The target is a bacterial protein containing a lipocalin-like domain. The site of interest is made largely of loops, including a proline-rich stretch, flanked by strands and short helical segments. The binder is a nanobody, numbered sequentially along its chain and not by an antibody scheme.

Target sequence: MRVLLCALIAIASFAGEGFAQTMTLKDQLIGTWIYVSSTAKRDDGTPVPRPSLQGAVTYTADGRFHFITTSTNAPKYASSDSAKPSPEEAMAVASQSIAYTGTYTVDEGTKTIHVNIETSTFPNLVGAPNQRRIVSAISADEMKFTNPRTPAGVTLEIVWKRAK

Starting nanobody: EVQLVESGGGTVQPGGSLRLSCEVSGTISGLTIFGWDRQAPGKQRELVATIERNGKTNYADSVKGRFAISRDKDKNTVYLEMNNLKPEDTAVYYCDVYKYPRPDFPPRESWGQGTQVTVSS

The two are predicted to dock like this:
Amino acid sequence: MRVLLCALIAIASFAGEGFAQTMTLKDQLIGTWIYVSSTAKRDDGTPVPRPSLQGAVTYTADGRFHFITTSTNAPKYASSDSAKPSPEEAMAVASQSIAYTGTYTVDEGTKTIHVNIETSTFPNLVGAPNQRRIVSAISADEMKFTNPRTPAGVTLEIVWKRAK
Amino acid sequence: EVQLVESGGGTVQPGGSLRLSCEVSGTISGLTIFGWDRQAPGKQRELVATIERNGKTNYADSVKGRFAISRDKDKNTVYLEMNNLKPEDTAVYYCDVYKYPRPDFPPRESWGQGTQVTVSS
């Protein structure tokens, strides 16, 4: 009588808890995010009121980003001729809009987005050092980051939702 | 430069009402948020109410349902209607304006000389 049987293959004990972490922060960031809200506080905890904004940020797989926000308070120009704004109209719109684009990298360990701004509606940002955003929360549909403006004494947090 | 002139302060009994006014003049382009702060003796200044150019309002929890902020664009005037006043509302009230050089940057804040509100029995 022949019975052989050993057979059992122990199931791989490598069902690791870590396999749920296959997506990097960069992978989660890729795509377009729509502005939801922002909050600001001074170092002493005093809230700073924030204007109503609209806008988006896009992170591409090839390491580029595109960012624009405008205030919903921005007035329309009186003239449809874009060459004819008054100085006051131009100042009001410039102070209520910002757009810039460039390259980004992600430090996965610190959950930090580092940006190099190449083009900006505020030219002083082009090539400015230490442009970073710290991601405090991210899911499939929502992302939060902080722009730690030191020594400005104001911490800004922005909430985004993924574009659908 | 922006100039801010507050008026309408005074002394009232608990449960009373006051209406504060703030006339805003000068270079008002770029102002997006108008508001009222207050400071009681020995306390930190606190934000009371804000109104955006688009009419959106926000209130401190301590004044919700009792205070109403509004703005008359034709007169460049910001109002704070204060109802059911309590002794803890006693403070100097400052009209504030906020100018953002960019939406993603801290604002420049300007405020007036203040107007005293005293709630006492």
């Amino acid at each position: 009588m022949r019975v052989l049987l050993c057979a059992l293959i122990a199931i791989a004990s490598f069902a690791g808890e870590g396999f749920a972490q296959t997506m990097t922060l960069k992978d989660q960031l890729i795509g377009t995010w729509i502005y939801v809200s922002s909050t600001a506080k001074r170092d002493d905890g005093t809230p700073v009121p924030r204007p109503s904004l609209q806008g988006a940020v896009t992170y591409t797989a090839d390491g580029r980003f595109h960012f624009i926000t405008t205030s919903t308070n921005a007035p329309k120009y009186a003239s449809s001729d874009s060459a004819k704004p008054s100085p006051e109209e131009a100042m009001a719109v410039a102070s209520q809009s910002i757009a810039y684009t460039g390259t980004y990298t992600v430090d996965e360990g610190t959950k930090t987005i580092h940006v190099n701004i190449e083009t900006s509606t505020f030219p002083n940002l082009v090539g400015a050092p230490n442009q970073r955003r710290i991601v405090s929360a991210i899911s499939a549909d929502e992302m939060k980051f902080t722009n730690p403006r030191t020594p400005a004494g104001v911490t800004l947090e922005i909430v985004w939702k993924r574009a659908k | 430069e922006v100039q801010l002139v507050e008026s309408g302060g005074g002394t009232v009994q608990p449960g009373g009402s006051l209406r504060l006014s703030c006339e805003v003049s000068g270079t008002i382009s770029g102002l997006t948020i108008f508001g009222w702060d207050r400071q009681a003796p020995g306390k930190q200044r606190e934000l009371v109410a804000t109104i955006e150019r688009n009419g959106k309002t926000n209130y401190a929890d301590s004044v919700k349902g009792r205070f109403a902020i509004s703005r008359d664009k034709d007169k460049n005037t910001v109002y704070l209607e204060m109802n059911n006043l309590k002794p803890e509302d006693t403070a100097v009230y400052y009209c504030d304006v906020y100018k953002y050089p960019r939406p993603d940057f801290p604002p420049r804040e300007s405020w007036g000389q203040g107007t005293q509100v005293t709630v006492s029995s």

At the outset, the binder's I33, T50, Y98 and Y100 gather around the target's P49–P51 stretch, while CDR2 meets target S52 and N73. CDR3 also reaches a nonpolar patch around target I98 and F122, and pairs with target R42.

All structures here, and all verdicts on whether binding rises, falls or holds steady, come from computation and not from measurement. Each step makes one or two replacements in the parent, the best design up to that point.

## Step 1: R102A

Binder R102, in CDR3, lies against target I98, F122 and L125. With alanine there, affinity is expected to stay about the same, and the parent is kept. A102 retains only the I98 contact, which suggests that the long arginine side chain contributes little on balance.

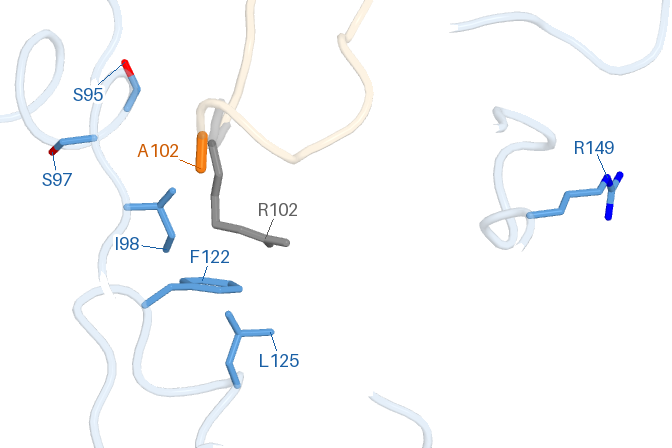
R102A is shown near target I98, F122 and L125, with the old side chain gray, the new one orange and target residues blue. These views use one predicted model apiece and draw its polar contacts as dashes; only those that persist from model to model count as bonds in the text.

## Step 2: P101S/P106E

Both prolines are in CDR3: P101 grazes target A94 and S95, and P106 rests on target V154. The double replacement is expected to enhance affinity, and it becomes the parent. S101 remains marginal, whereas E106 packs against target T150 and A152, hydrogen bonding to T150 and the A152 backbone. These bonds, which proline's side chain cannot make, are a plausible source of the gain, though neither replacement is tested alone.

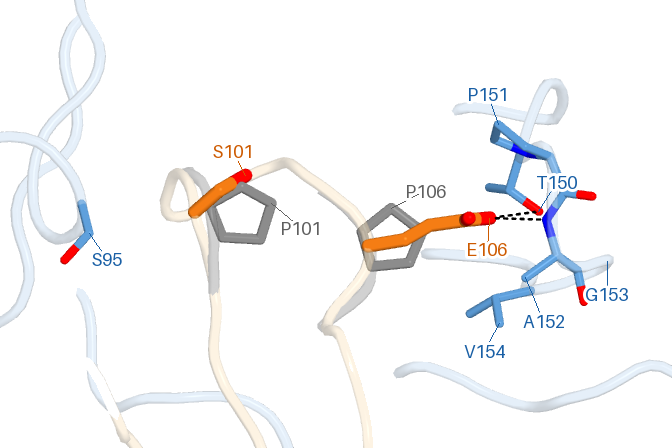
P101S/P106E is shown with target S95, T150, A152 and V154.

## Step 3: F105R

In CDR3, F105 makes only glancing contact with target R50. The arginine variant is expected to be a weaker binder and is set aside. R105 skims target R50 and T150, and its neighbor E106 loses the hydrogen bond to T150. A positive charge near R50 may be unwelcome, or the replacement may disturb how the loop sits.

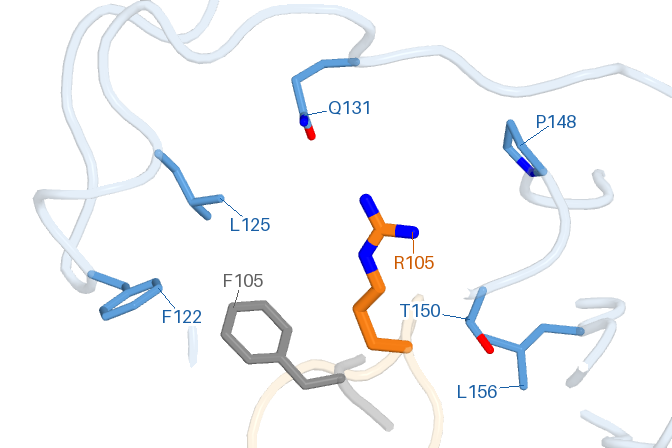
F105R is shown with target F122, L125, T150 and L156.

## Step 4: I33P

I33, in CDR1, packs along target P49, R50 and P51. Proline here is expected to reduce affinity sharply, so the parent stands. No reliable bound arrangement emerges, leaving no new contacts to examine. Proline restricts the backbone and removes its amide hydrogen, and it probably cannot reproduce isoleucine's fit against this stretch.

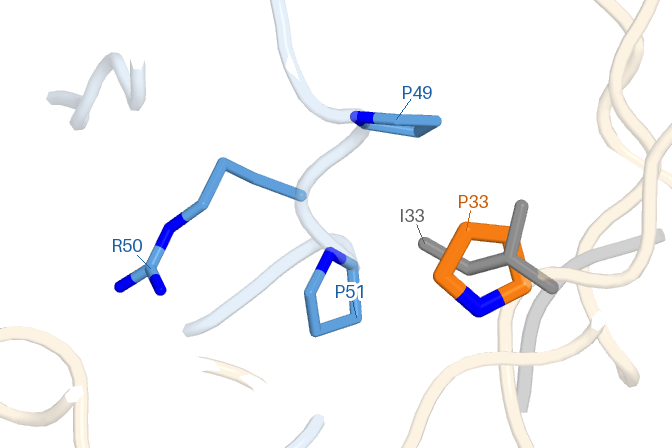
I33P is shown beside target P49, R50 and P51.

## Step 5: E52L/P103Y

E52, in CDR2, packs against target P51 and S52 and hydrogen bonds to the side chain and backbone of S52. P103, in CDR3, nestles among target L53, Q96, S97 and I98, with a backbone hydrogen bond to target R50. This variant is expected to be a much weaker binder and is dropped. Its placement on the target is uncertain. Leucine cannot make glutamate's hydrogen bonds and tyrosine may crowd the proline's space, but their effects cannot be separated.

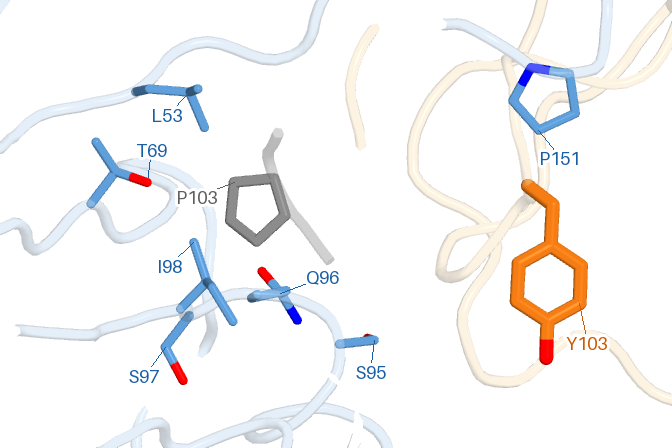
P103Y is shown with target L53, Q96, S97 and I98, with the variant laid onto the earlier design's pose.

## Step 6: E52K/Y98V

Binder E52, which hydrogen bonds to target S52, is now replaced together with CDR3's Y98, which lies on target P49. A large drop in affinity is expected, and the parent is unchanged. Again the model finds no convincing way to seat the binder. Lysine turns a hydrogen-bond acceptor into a donor, while valine removes an aromatic ring of the kind that packs well on proline; either could be responsible.

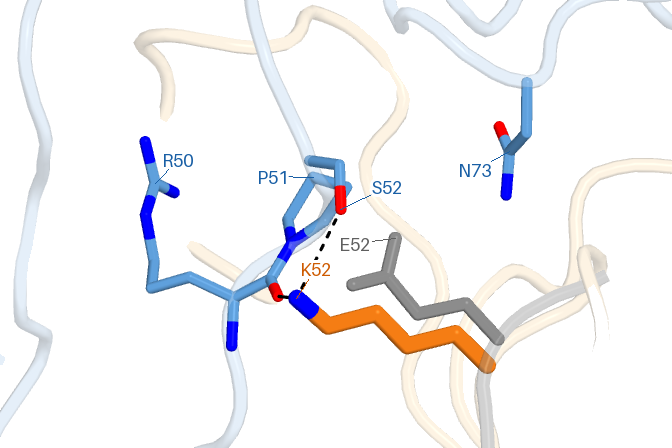
E52K is shown with target R50, P51, S52 and N73.

## Step 7: P107D

P107, in CDR3, sits against target V48. Aspartate is expected to make a far weaker binder, and it is not kept. D107 forms a salt bridge with target R50, but the whole binder shifts: E52 loses its packing on target P51 and S52, and binder Y100 loses its hydrogen bond to the target P49 backbone. One new charge pair apparently cannot repay the disruption of established contacts.

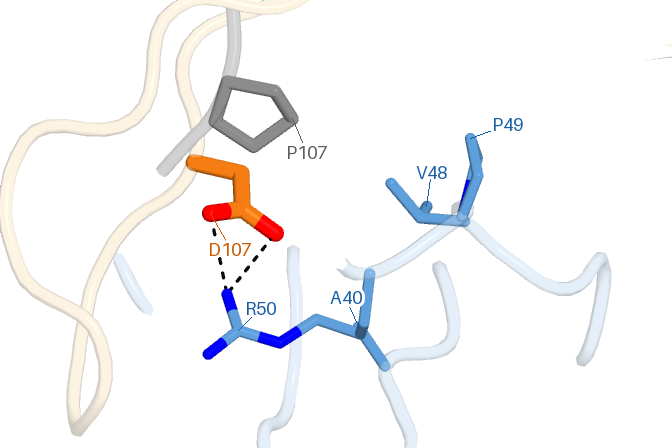
P107D is shown with target V48, P49 and R50.

## Step 8: Y98K/F105Y

Binder Y98 packs on target P49, and F105 lightly touches target R50. Together, the replacements are expected to reduce affinity, so neither is carried forward. K98 still reaches P49, and Y105 gains a backbone hydrogen bond to R50. The contacts do not explain the decline, although a flexible lysine may cover proline less well than a ring does.

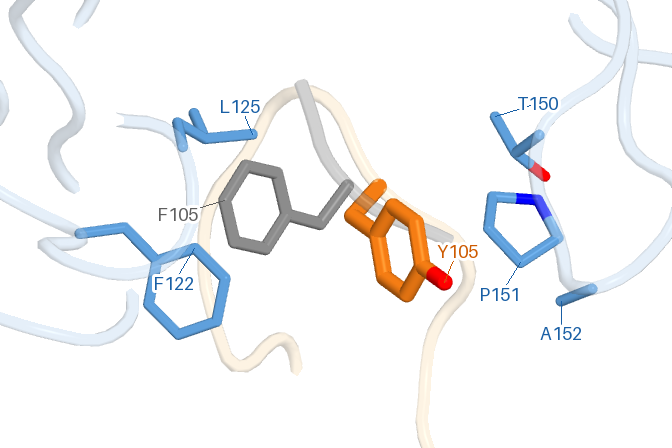
F105Y is shown with target F122, L125, T150 and P151.

## Step 9: D104E

D104, in CDR3, packs against target I98 and hydrogen bonds to the target's Y100. Lengthening it to glutamate is expected to leave affinity essentially unchanged, and the parent stays. E104 instead touches target F67 and hydrogen bonds to target T69. It seems to exchange one set of contacts for a comparable set while keeping the same charge.

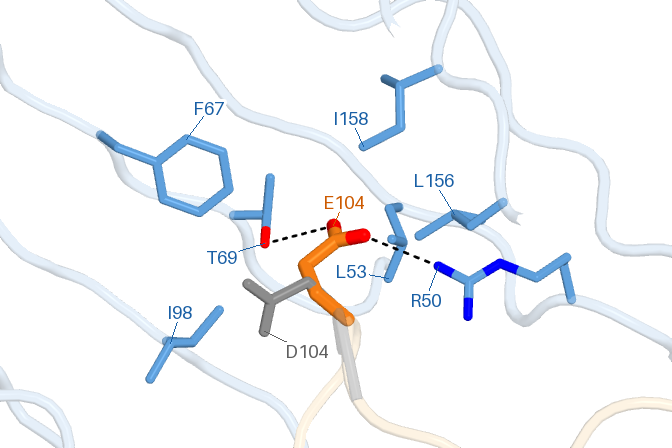
D104E is shown with target R50, F67, T69 and I98.

## Step 10: I33W/E106W

Binder I33 lies along target P49–P51, while E106 hydrogen bonds to target T150 and the A152 backbone. With tryptophan at both positions, the design is expected to bind much more weakly and is discarded. No dependable complex is predicted. Excess bulk at either position, or loss of the glutamate's bonds, could account for this.

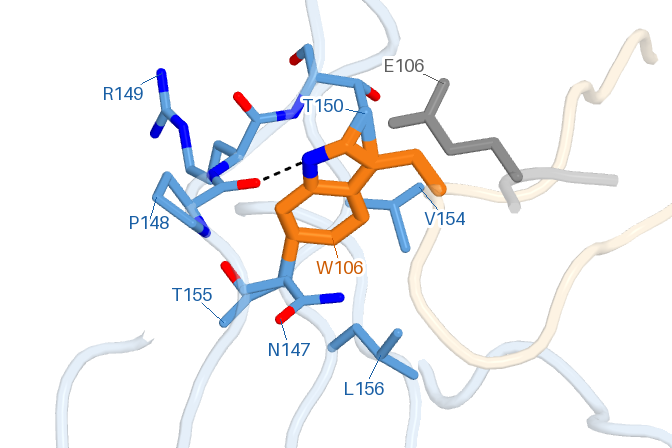
E106W is shown with target N147, T150, V154 and L156.

## Step 11: D104N

The parent still has D104, in contact with the target's I98 and Y100. The asparagine variant is expected to be a stronger binder, and it becomes the parent. N104 itself only brushes target R50 and L156. Elsewhere, binder T32 and R53 gain contacts with target N73, and N54 bonds to target T72, while P103 loses its hold on target R50 and L53. Since glutamate makes little difference here, removing the negative charge may be what helps, perhaps by letting the loops settle differently.

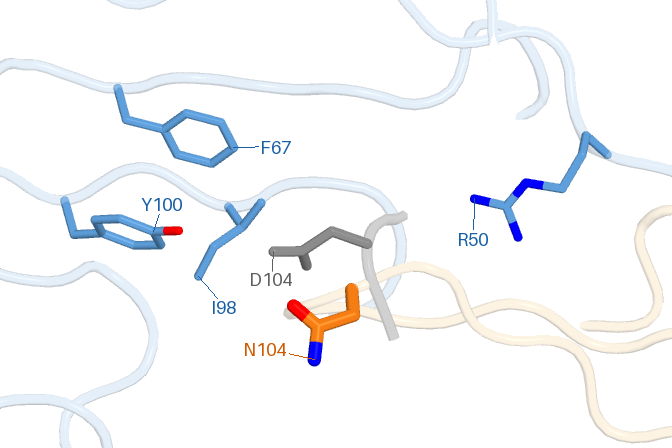
D104N is shown with target R50, F67, I98 and Y100.

## Step 12: R53I

Binder R53, in CDR2, packs against target N73 and hydrogen bonds to it through the backbone. Isoleucine is expected to enhance affinity, and this variant is the new parent. I53 keeps the packing but not the hydrogen bond. Binder N54 switches its bonding from target T72 and N73 to target S52, E52 regains packing on S52, and the N104 backbone bonds to target R50. A compact, uncharged side chain may seat CDR2 more snugly against the target loop.

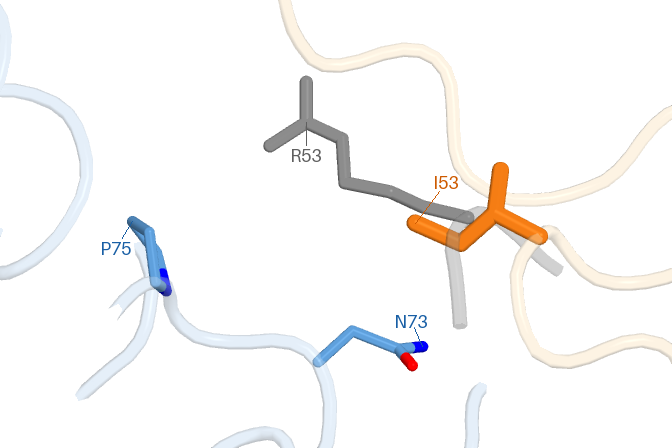
R53I is shown with target N73 and P75.

## Step 13: K56P/Y98F

K56, in CDR2, is barely in reach of target S52, and binder Y98 now covers target V48 and P49. The pair of replacements is expected to give a weaker binder and is not retained. F98 preserves both contacts and P56 meets target N73, but E52 loses its packing on target P51 and S52, and I53 leaves N73. Proline may reshape CDR2, though a role for the missing tyrosine hydroxyl cannot be excluded.

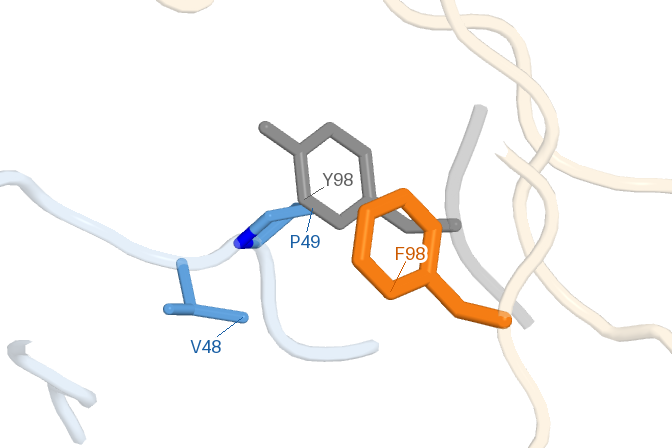
Y98F is shown with target V48 and P49.

## Step 14: E109Q

E109, in CDR3, forms a salt bridge with target R42. Glutamine is expected to reduce affinity greatly, so the parent remains. Q109 still hydrogen bonds to R42, but binder N54, Y100 and S101 lose contacts with target S52, Q96 and S95, respectively. Because the two side chains are nearly the same shape, the charge itself appears to matter.

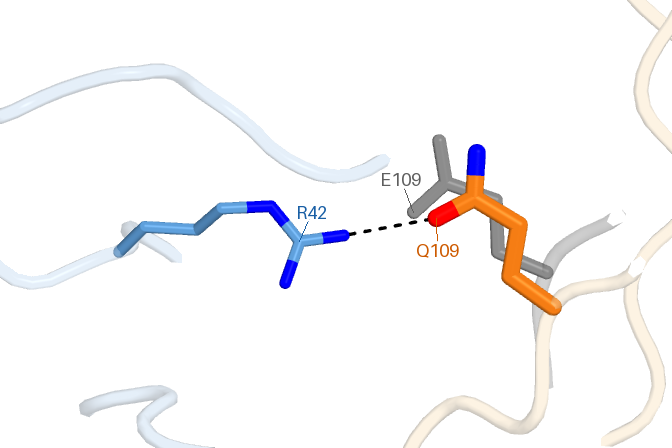
E109Q is shown beside target R42.

## Step 15: E52Q/P103N

Binder E52 packs on target P51 and S52 and hydrogen bonds to S52 and N73, while P103 now rests on target I98 and F122. Much weaker binding is expected from this variant, and it is dropped. Q52 keeps bonds to N73 and the S52 backbone but loses the packing and the other S52 bond. N103 scarcely reaches I98. A polar side chain probably suits that nonpolar patch poorly, but either replacement could drive the loss.

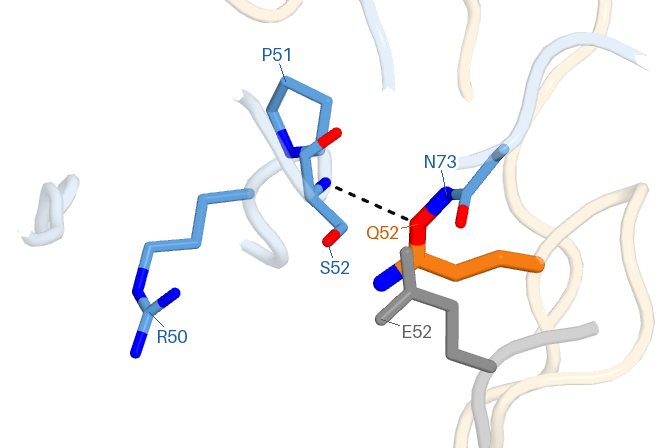
E52Q is shown with target R50, P51, S52 and N73.

## Step 16: R102D

In this parent, binder R102 packs against target A94, S95, S97, I98 and F122 and hydrogen bonds to the backbones of A94, S95 and T121. Aspartate is expected to cut affinity severely and is not adopted. The binder shifts, with D102 lying against the target's F67, I98 and Y100 and bonding to that tyrosine. Binder Y100 loses its bond to target P49, and CDR2 loses contacts with target S52. Since alanine is tolerated in step 1, an acid near nonpolar residues and backbone carbonyls is a likelier problem than the missing arginine.

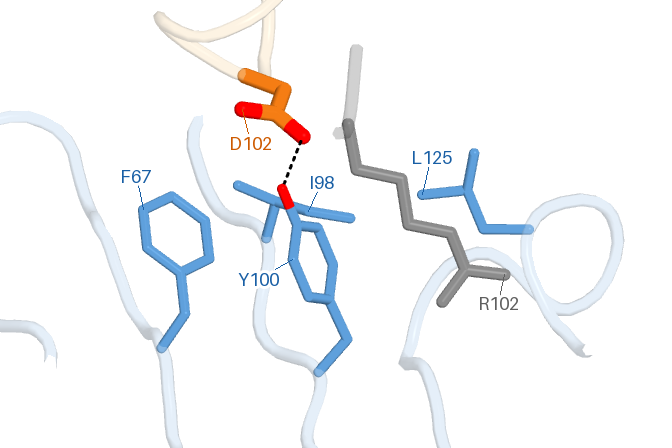
R102D is shown with target F67, I98, Y100 and L125, with the old binder laid onto the new pose.

## Step 17: R102A

The replacement from step 1 now meets a parent in which R102 has broader contacts, including target A94, S95, I98, T121 and F122. Affinity is expected to hold about level, and the parent is kept. A102 retains just the backbone-to-backbone hydrogen bond with S95, while binder P103 picks up target L125. A side chain with many contacts can thus be dispensable, perhaps because immobilizing and desolvating arginine costs about as much as those contacts return.

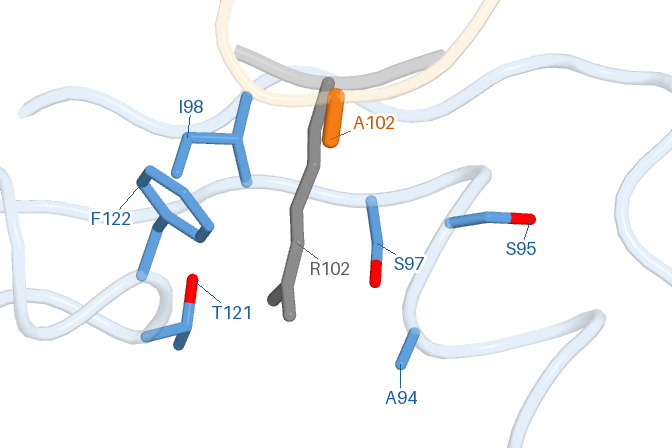
R102A is shown with target A94, S95, I98, T121 and F122.

## The resulting design

The best design comes from step 12 and carries R53I/P101S/D104N/P106E. It is expected to be a much stronger binder than the starting nanobody, and its interface is predicted with confidence.

Final nanobody: EVQLVESGGGTVQPGGSLRLSCEVSGTISGLTIFGWDRQAPGKQRELVATIEINGKTNYADSVKGRFAISRDKDKNTVYLEMNNLKPEDTAVYYCDVYKYSRPNFEPRESWGQGTQVTVSS

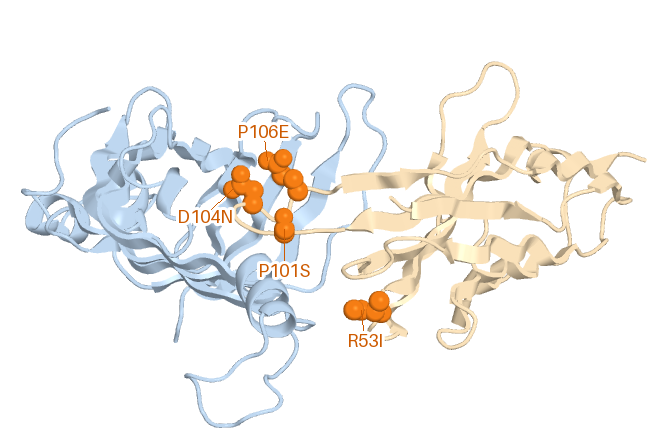
The whole final complex is shown with the target pale blue, the binder pale orange and the side chains that differ from the start as orange spheres.

The predictions favor close nonpolar packing along target V48–P51, supplied by binder I33, Y98, Y100 and P107. Around this core they favor specific polar partners: binder E109 for target R42 and, on the evidence of paired replacements only, E52 for target S52 and N73 and E106 for target T150. Binder position 53 does better with isoleucine than arginine, and position 104 with a neutral amide than an acid. P103 and F105 are best retained; in the final model they pack against target I98 and F122, and against target L53, T69, T70 and Q96, respectively. Position 102 accepts either arginine or alanine.

The predictions disfavor aspartate at binder positions 102 and 107, proline at 33, arginine at 105 and loss of the charge at 109. Every variant that alters binder E52, Y98 or P103 is also expected to bind more weakly, although each carries a second replacement. Overall, the favored changes add or rearrange contacts while preserving the binder's seat on the target's proline-rich loop.